# Side chains at the interface of a nanobody and a PepSY protein

Our target is a PepSY domain-containing protein from Bauldia.

Target sequence: MLLAAGPSGLATTAHAAGCLSASEARAAVQSGQAVPLSRMLKAIRQTAGGEVLPSPQLCDAGGRLVYYVSVLARNGKVTRLTVDAASGSILGY

Starting nanobody, numbered sequentially rather than by an antibody scheme: QLQLVESGGGLVQAGGSMRLSCAASRNIEDLTMGWHRQAPGKQRELVAKIMGPITNYADSVKGRFTISRDNTKNTVYLQMNSLKVEDTAVYYCAAGKHYNSWDYWGQGTQVTVSS

All structures and binding effects here are model predictions, not experimental measurements.

## 1. P53S

We begin in the nanobody's CDR2 with P53S, which gives a predicted gain in binding. Proline rests against the target's Leu20 and Glu24, whereas serine hydrogen-bonds to Glu24 through both backbone and side chain. Proline has neither a backbone NH nor a hydroxyl, so the new donors probably suit this acidic residue. Elsewhere, the binder's Met51 and Asn56 gain packing, while its Lys97 loses a hydrogen bond. We keep Ser53.

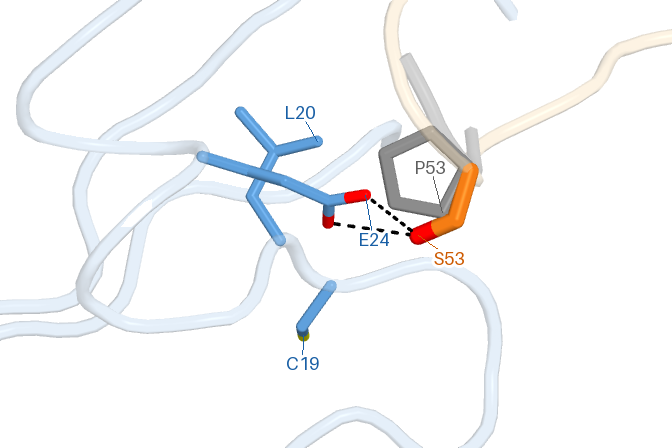
P53S beside target Leu20 and Glu24, with the old side chain gray, the new one orange and target residues blue. The close-ups each come from a single predicted structure, whose polar contacts are dashed; the text follows the consensus of the predictions, so the two can differ.

## 2. D30Y

Over in CDR1, D30Y is computed to be favorable. Both residues make a backbone hydrogen bond to the target's Gln33, but tyrosine also leans on Ala27 in the target's helix, and the binder's Lys97 recovers its bond to Gln33. A larger, uncharged side chain may suit this helical surface better than aspartate does. Tyr30 is carried forward.

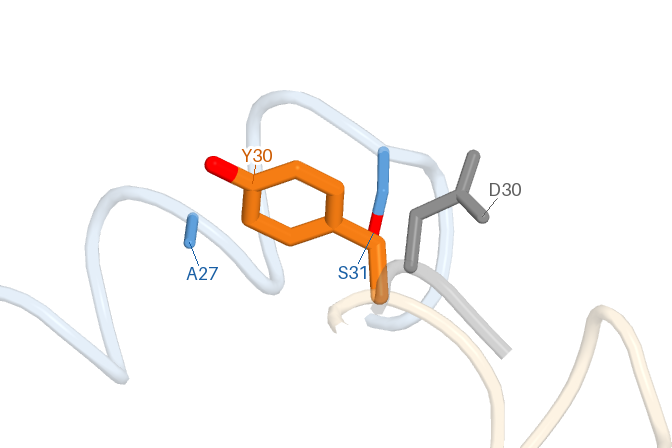
D30Y with target residues Ala27 and Ser31.

## 3. Y99P

Now take Y99P, in CDR3: this mutant is predicted to bind far more weakly. Tyr99 hydrogen-bonds to the target's Gln33 through its backbone and to Asp60 through its hydroxyl, while lying against Asp60, Gly63, Arg64 and Leu65. With proline, no reliable complex emerges. Losing the aromatic ring, hydroxyl and backbone NH together is a plausible cause, and we retain tyrosine.

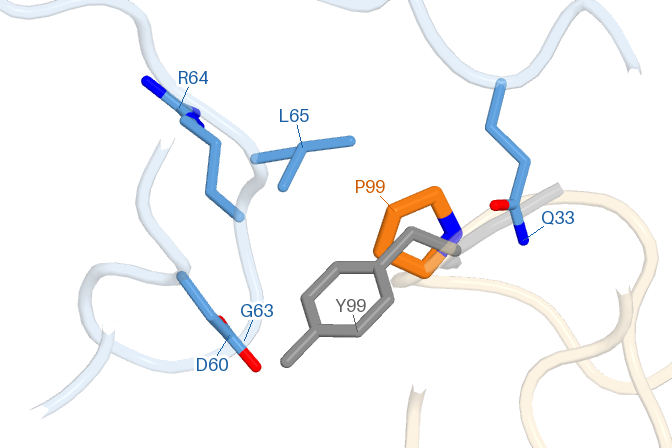
Y99P among target residues Gln33, Asp60, Arg64 and Leu65.

## 4. H98G

Next door, H98G leaves predicted affinity about the same. Histidine hydrogen-bonds to the backbone of the target's Gly32, while glycine only grazes Gln33. That bond therefore seems dispensable, perhaps because water is an equally good partner. The best design so far stays as it is.

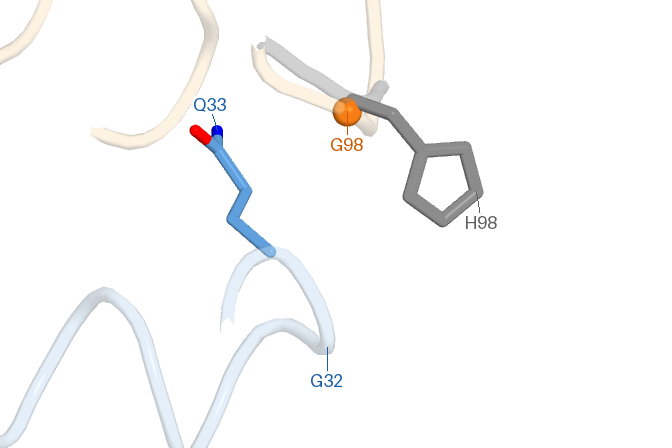
H98G near target Gly32 and Gln33.

## 5. I54L/T55K/H98G

The combination I54L/T55K/H98G is predicted to bind better. In CDR2, leucine covers the same target residues as isoleucine: Gly18, Cys19, Leu20 and Asp60. Position 55 goes from marginal contact to nothing persistent, and Gly98 again gives up histidine's bond. Meanwhile, the binder's Met51 reaches target Ala28, and the binder's Gly96 bonds to target Gln33.

Since H98G alone is neutral, we might suspect the CDR2 substitutions, but we cannot assign the credit. All three go forward.

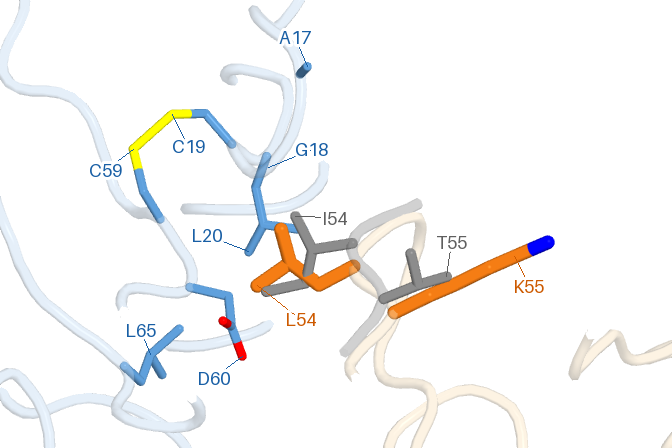
I54L/T55K with target Gly18, Cys19, Leu20 and Asp60.

## 6. S53F

S53F brings a large predicted loss. Phenylalanine keeps the backbone bond to the target's Glu24 and presses against His15 and Glu24, but it cannot replace serine's hydroxyl bond. Farther away, the binder's Gly96 and Tyr99 lose their bonds to target Gln33, and its Met51 leaves target Ala28. The bulky ring may be shifting the whole nanobody. Serine stays.

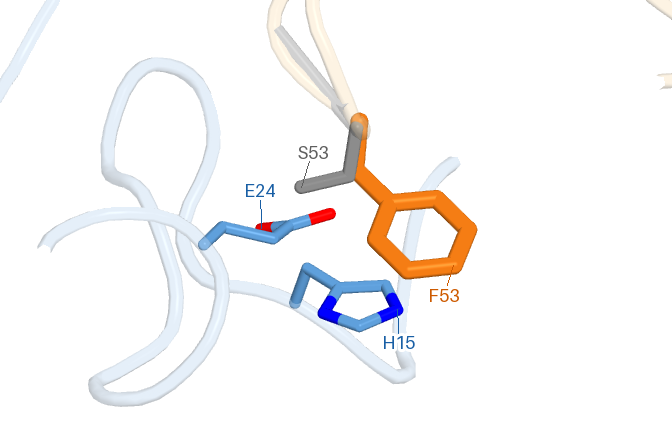
S53F beside target His15 and Glu24, with the old binder laid onto the new pose.

## 7. L54F

With L54F, predicted affinity is much lower. Leucine nestles between the target's Asp60 and the loop running from Gly18 to Leu20. The mutant cannot be placed with confidence, so we have no new contacts to compare. Since isoleucine and leucine both fit, a rigid aromatic ring may simply be too big. We keep Leu54.

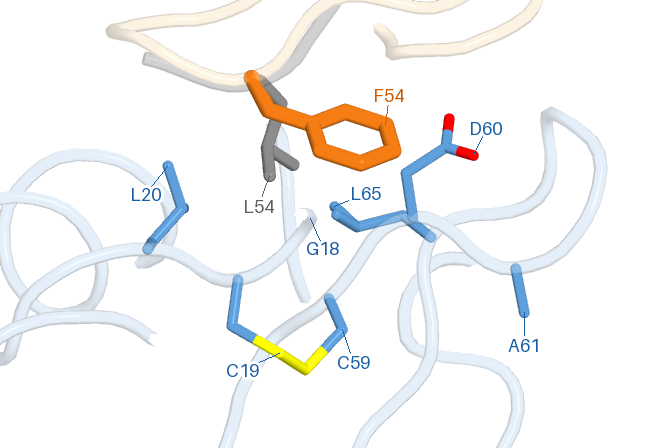
L54F laid onto the earlier design's pose, near target Cys19, Leu20 and Asp60.

## 8. G98H/Y99Q/N100H

Back in CDR3, G98H/Y99Q/N100H is computed to be strongly unfavorable. It replaces both the extensively engaged Tyr99 and the binder's Asn100, which hydrogen-bonds to the backbone of target Gly63, and it yields no trustworthy binding geometry. Earlier designs tolerate His98, so suspicion falls on the other two substitutions, though this mutant cannot separate them. None is kept.

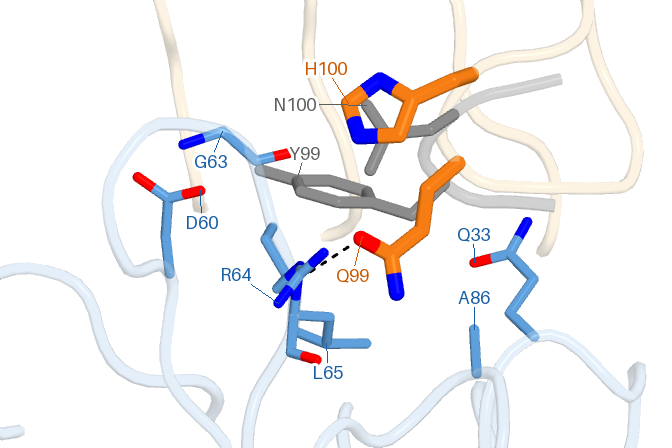
Y99Q/N100H with target Gln33, Asp60, Gly63 and Arg64.

## 9. S53V/L54Y/Y99F

S53V/L54Y/Y99F, spanning two loops, is predicted to bind far worse. Its position on the target is uncertain, so we reason from chemistry. Valine and phenylalanine lack the hydroxyls that bond to target Glu24 and Asp60, respectively, and tyrosine puts a ring where leucine fits. Any of these could contribute, and we set all three aside.

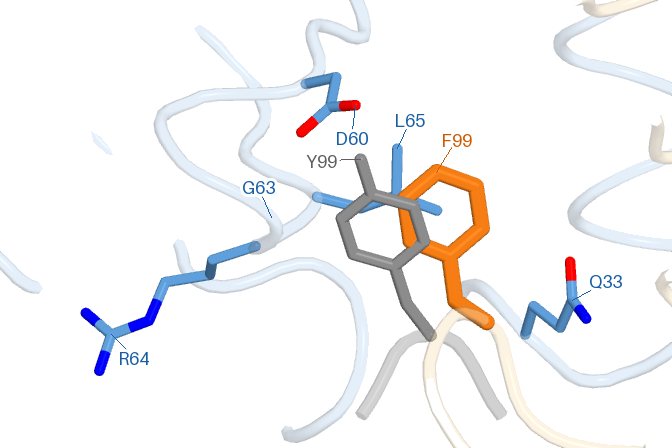
Y99F among target Gln33, Asp60, Arg64 and Leu65.

## 10. G98Y

G98Y produces a predicted loss. Tyrosine settles against the target's Gln33, which glycine hardly reaches. However, the binder's Thr32 loses its hydrogen bond to that same glutamine, and its Met51 parts from target Leu20 and Ala28. The new contact seems to come at the expense of existing ones, so Gly98 remains.

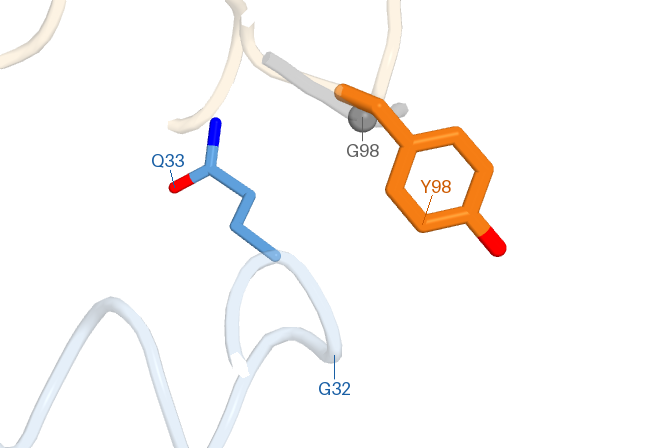
G98Y next to target Gly32 and Gln33.

## 11. T32S

The CDR1 mutant T32S is predicted to bind more weakly. Threonine hydrogen-bonds to the target's Gln33, but serine, despite having a hydroxyl too, only brushes it. The binder also loses its Gly96 bond and some Met51 packing. Threonine's methyl group may help hold the hydroxyl in position, and we stay with Thr32.

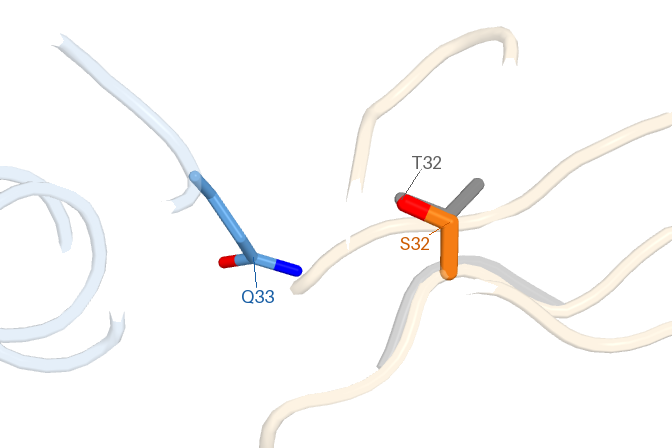
T32S and target Gln33, with the old binder laid onto the new pose.

## 12. N56Q

In CDR2, N56Q is computed to be unfavorable. Asparagine sits against the target's Asp60 and hydrogen-bonds to it. Glutamine makes only glancing contact with Asp60, Gly62 and Gly63, and the binder's Lys49 loses its packing against target Gly63. The amide is the same, so the extra methylene probably carries it out of position. We retain Asn56.

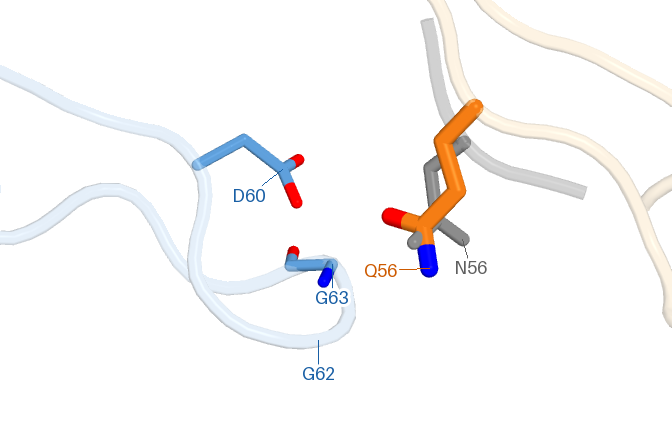
N56Q with target Asp60, Gly62 and Gly63.

## 13. T32V/M51F/S53G

For T32V/M51F/S53G, predicted affinity is far lower. Valine cannot make threonine's hydrogen bond to target Gln33, and glycine keeps only the backbone bond to target Glu24. Phenylalanine preserves methionine's contacts with the target's Leu20, Ala28 and Gln33 but misses Leu65. Each substitution gives something up, so we cannot single one out, and none goes forward.

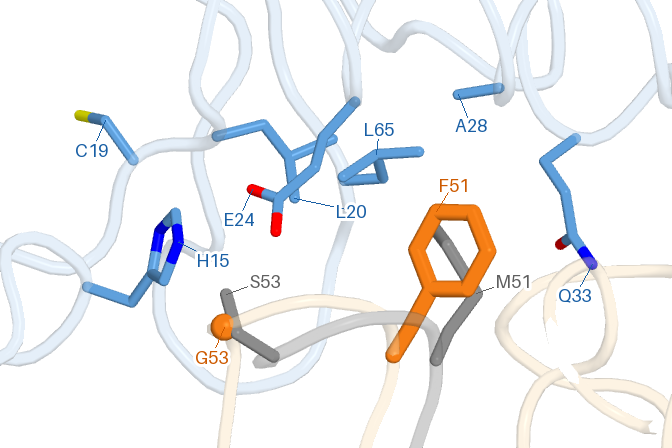
M51F/S53G among target Leu20, Glu24, Ala28, Gln33 and Leu65.

## 14. G52L

G52L, in CDR2, is predicted to bind more tightly. Glycine scarcely meets the target's Glu24, whereas leucine lies across Leu20 and the helix residues Glu24 and Ala28. It appears to cover nonpolar surface that glycine leaves open, outweighing the loss of contact between the binder's Met51 and target Leu20. This becomes the best design so far.

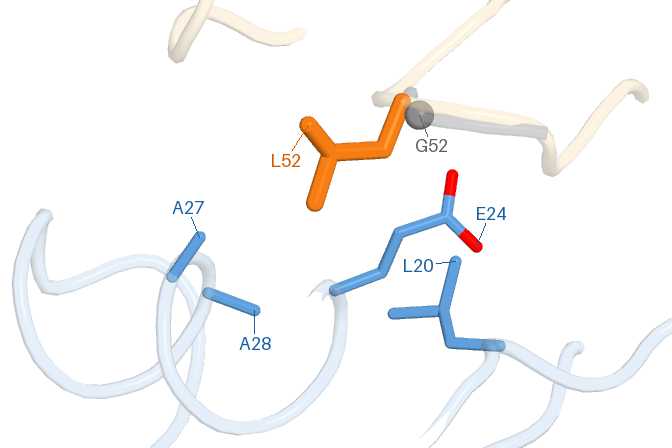
G52L beside target Leu20, Glu24, Ala27 and Ala28.

## 15. Y99Q

On its own, Y99Q gives a large predicted loss. Of tyrosine's target contacts, glutamine retains only Leu65, with no hydrogen bond to Gln33 or Asp60. The binder's Met51, Asn56 and Gly96 lose contacts as well. A flexible amide apparently cannot stand in for a broad ring that also positions a hydroxyl. Tyr99 stays.

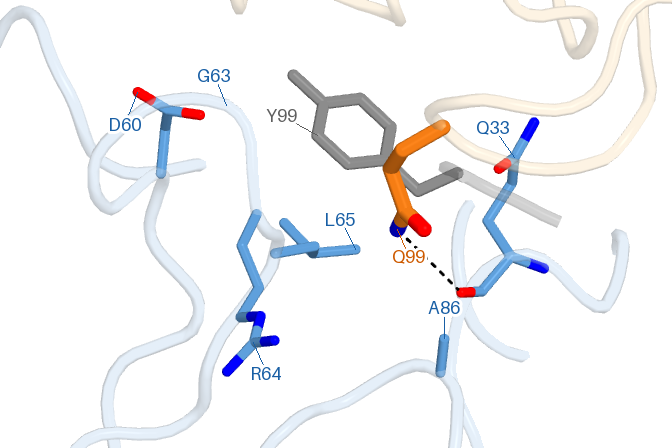
Y99Q with target Gln33, Asp60, Arg64 and Leu65.

## 16. Y30L

Returning to CDR1, Y30L is computed to be roughly neutral. Leucine keeps the backbone bond to target Gln33 and the contact with Ser31, but lets go of Ala27. So the earlier benefit of tyrosine may owe less to Ala27 than to replacing aspartate with something more hydrophobic. We continue with Tyr30.

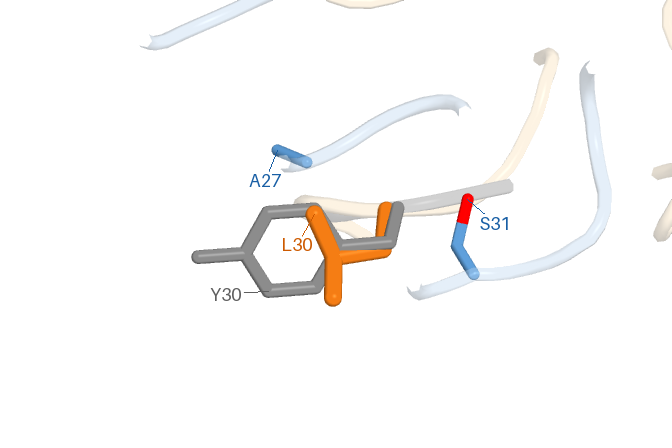
Y30L near target Ala27 and Ser31.

## 17. M51I

The CDR2 mutant M51I is predicted to bind worse. Methionine spans the target's Ala28, Gln33 and Leu65, from helix to strand, while isoleucine reaches only Gln33. The binder's Leu54 picks up target Cys59, but its Asn56 loses target Gly63. A shorter, branched side chain probably lacks the necessary reach, and we keep Met51.

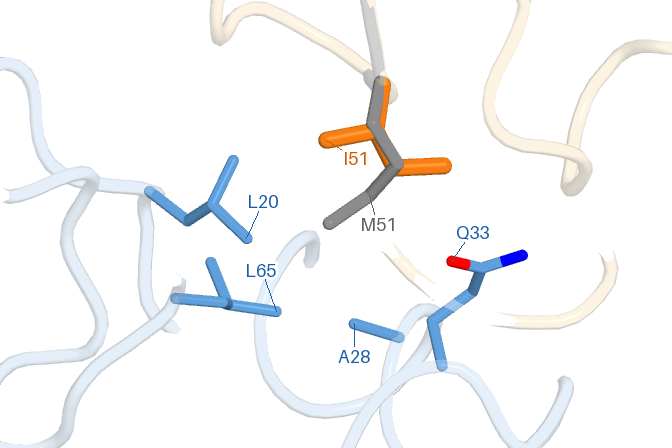
M51I among target Leu20, Ala28, Gln33 and Leu65.

## 18. S53V

With S53V, predicted affinity is lower. Valine still touches the target's Glu24, but serine's backbone and side-chain hydrogen bonds are gone. Proline, phenylalanine and valine all fare worse than serine here, which suggests that a small hydrogen-bond donor suits this carboxylate better than nonpolar packing does. Ser53 remains.

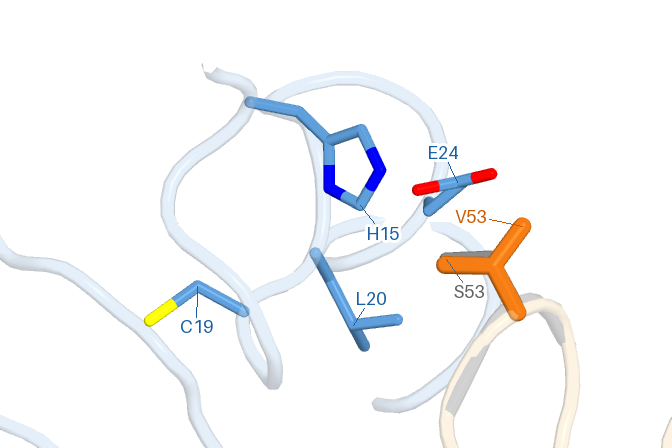
S53V beside target His15, Leu20 and Glu24.

## What this target wants from a binder

The best design overall is mutant 14, which carries D30Y/G52L/P53S/I54L/T55K/H98G. It is predicted to bind far better than the starting nanobody, and its interface is modelled with confidence.

Its sequence: QLQLVESGGGLVQAGGSMRLSCAASRNIEYLTMGWHRQAPGKQRELVAKIMLSLKNYADSVKGRFTISRDNTKNTVYLQMNSLKVEDTAVYYCAAGKGYNSWDYWGQGTQVTVSS

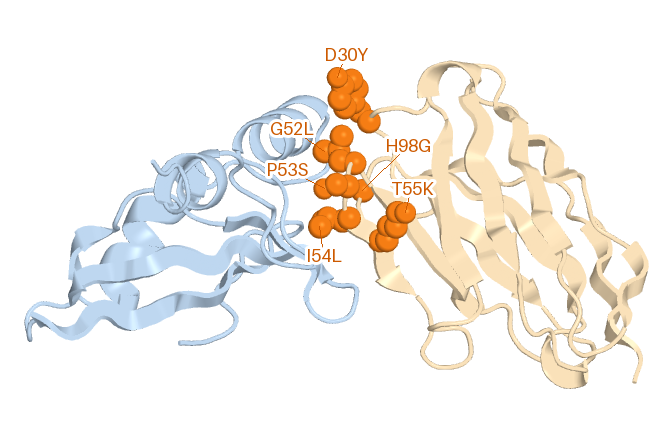
The whole final complex, with the target pale blue, the binder pale orange and side chains that differ from the start as orange spheres.

The predictions favor a binder that places hydrogen bonds precisely on three target residues. Glu24 pairs with a small donor, the binder's Ser53. Gln33 takes the hydroxyl of the binder's Thr32, along with backbone bonds from positions 30, 96, 97 and 99. Asp60 pairs with the binder's Asn56 and Tyr99, whose ring also covers the target from Gly63 to Leu65. The binder's Lys49 and Asn100 bond to the backbone of target Gly63, though neither is varied alone.

Around these bonds, the predictions favor nonpolar, nonaromatic side chains in CDR2: a long, flexible methionine at 51 and leucines at 52 and 54, the latter two meeting target Leu20. Position 30 accepts tyrosine or leucine, and position 98 accepts glycine or histidine.

They disfavor replacing Tyr99, putting phenylalanine at 53 or 54, and putting valine at 53 or tyrosine at 98. Even the conservative substitutions T32S, N56Q and M51I lower predicted affinity, so at this interface a side chain's length and branching appear to matter alongside its chemistry.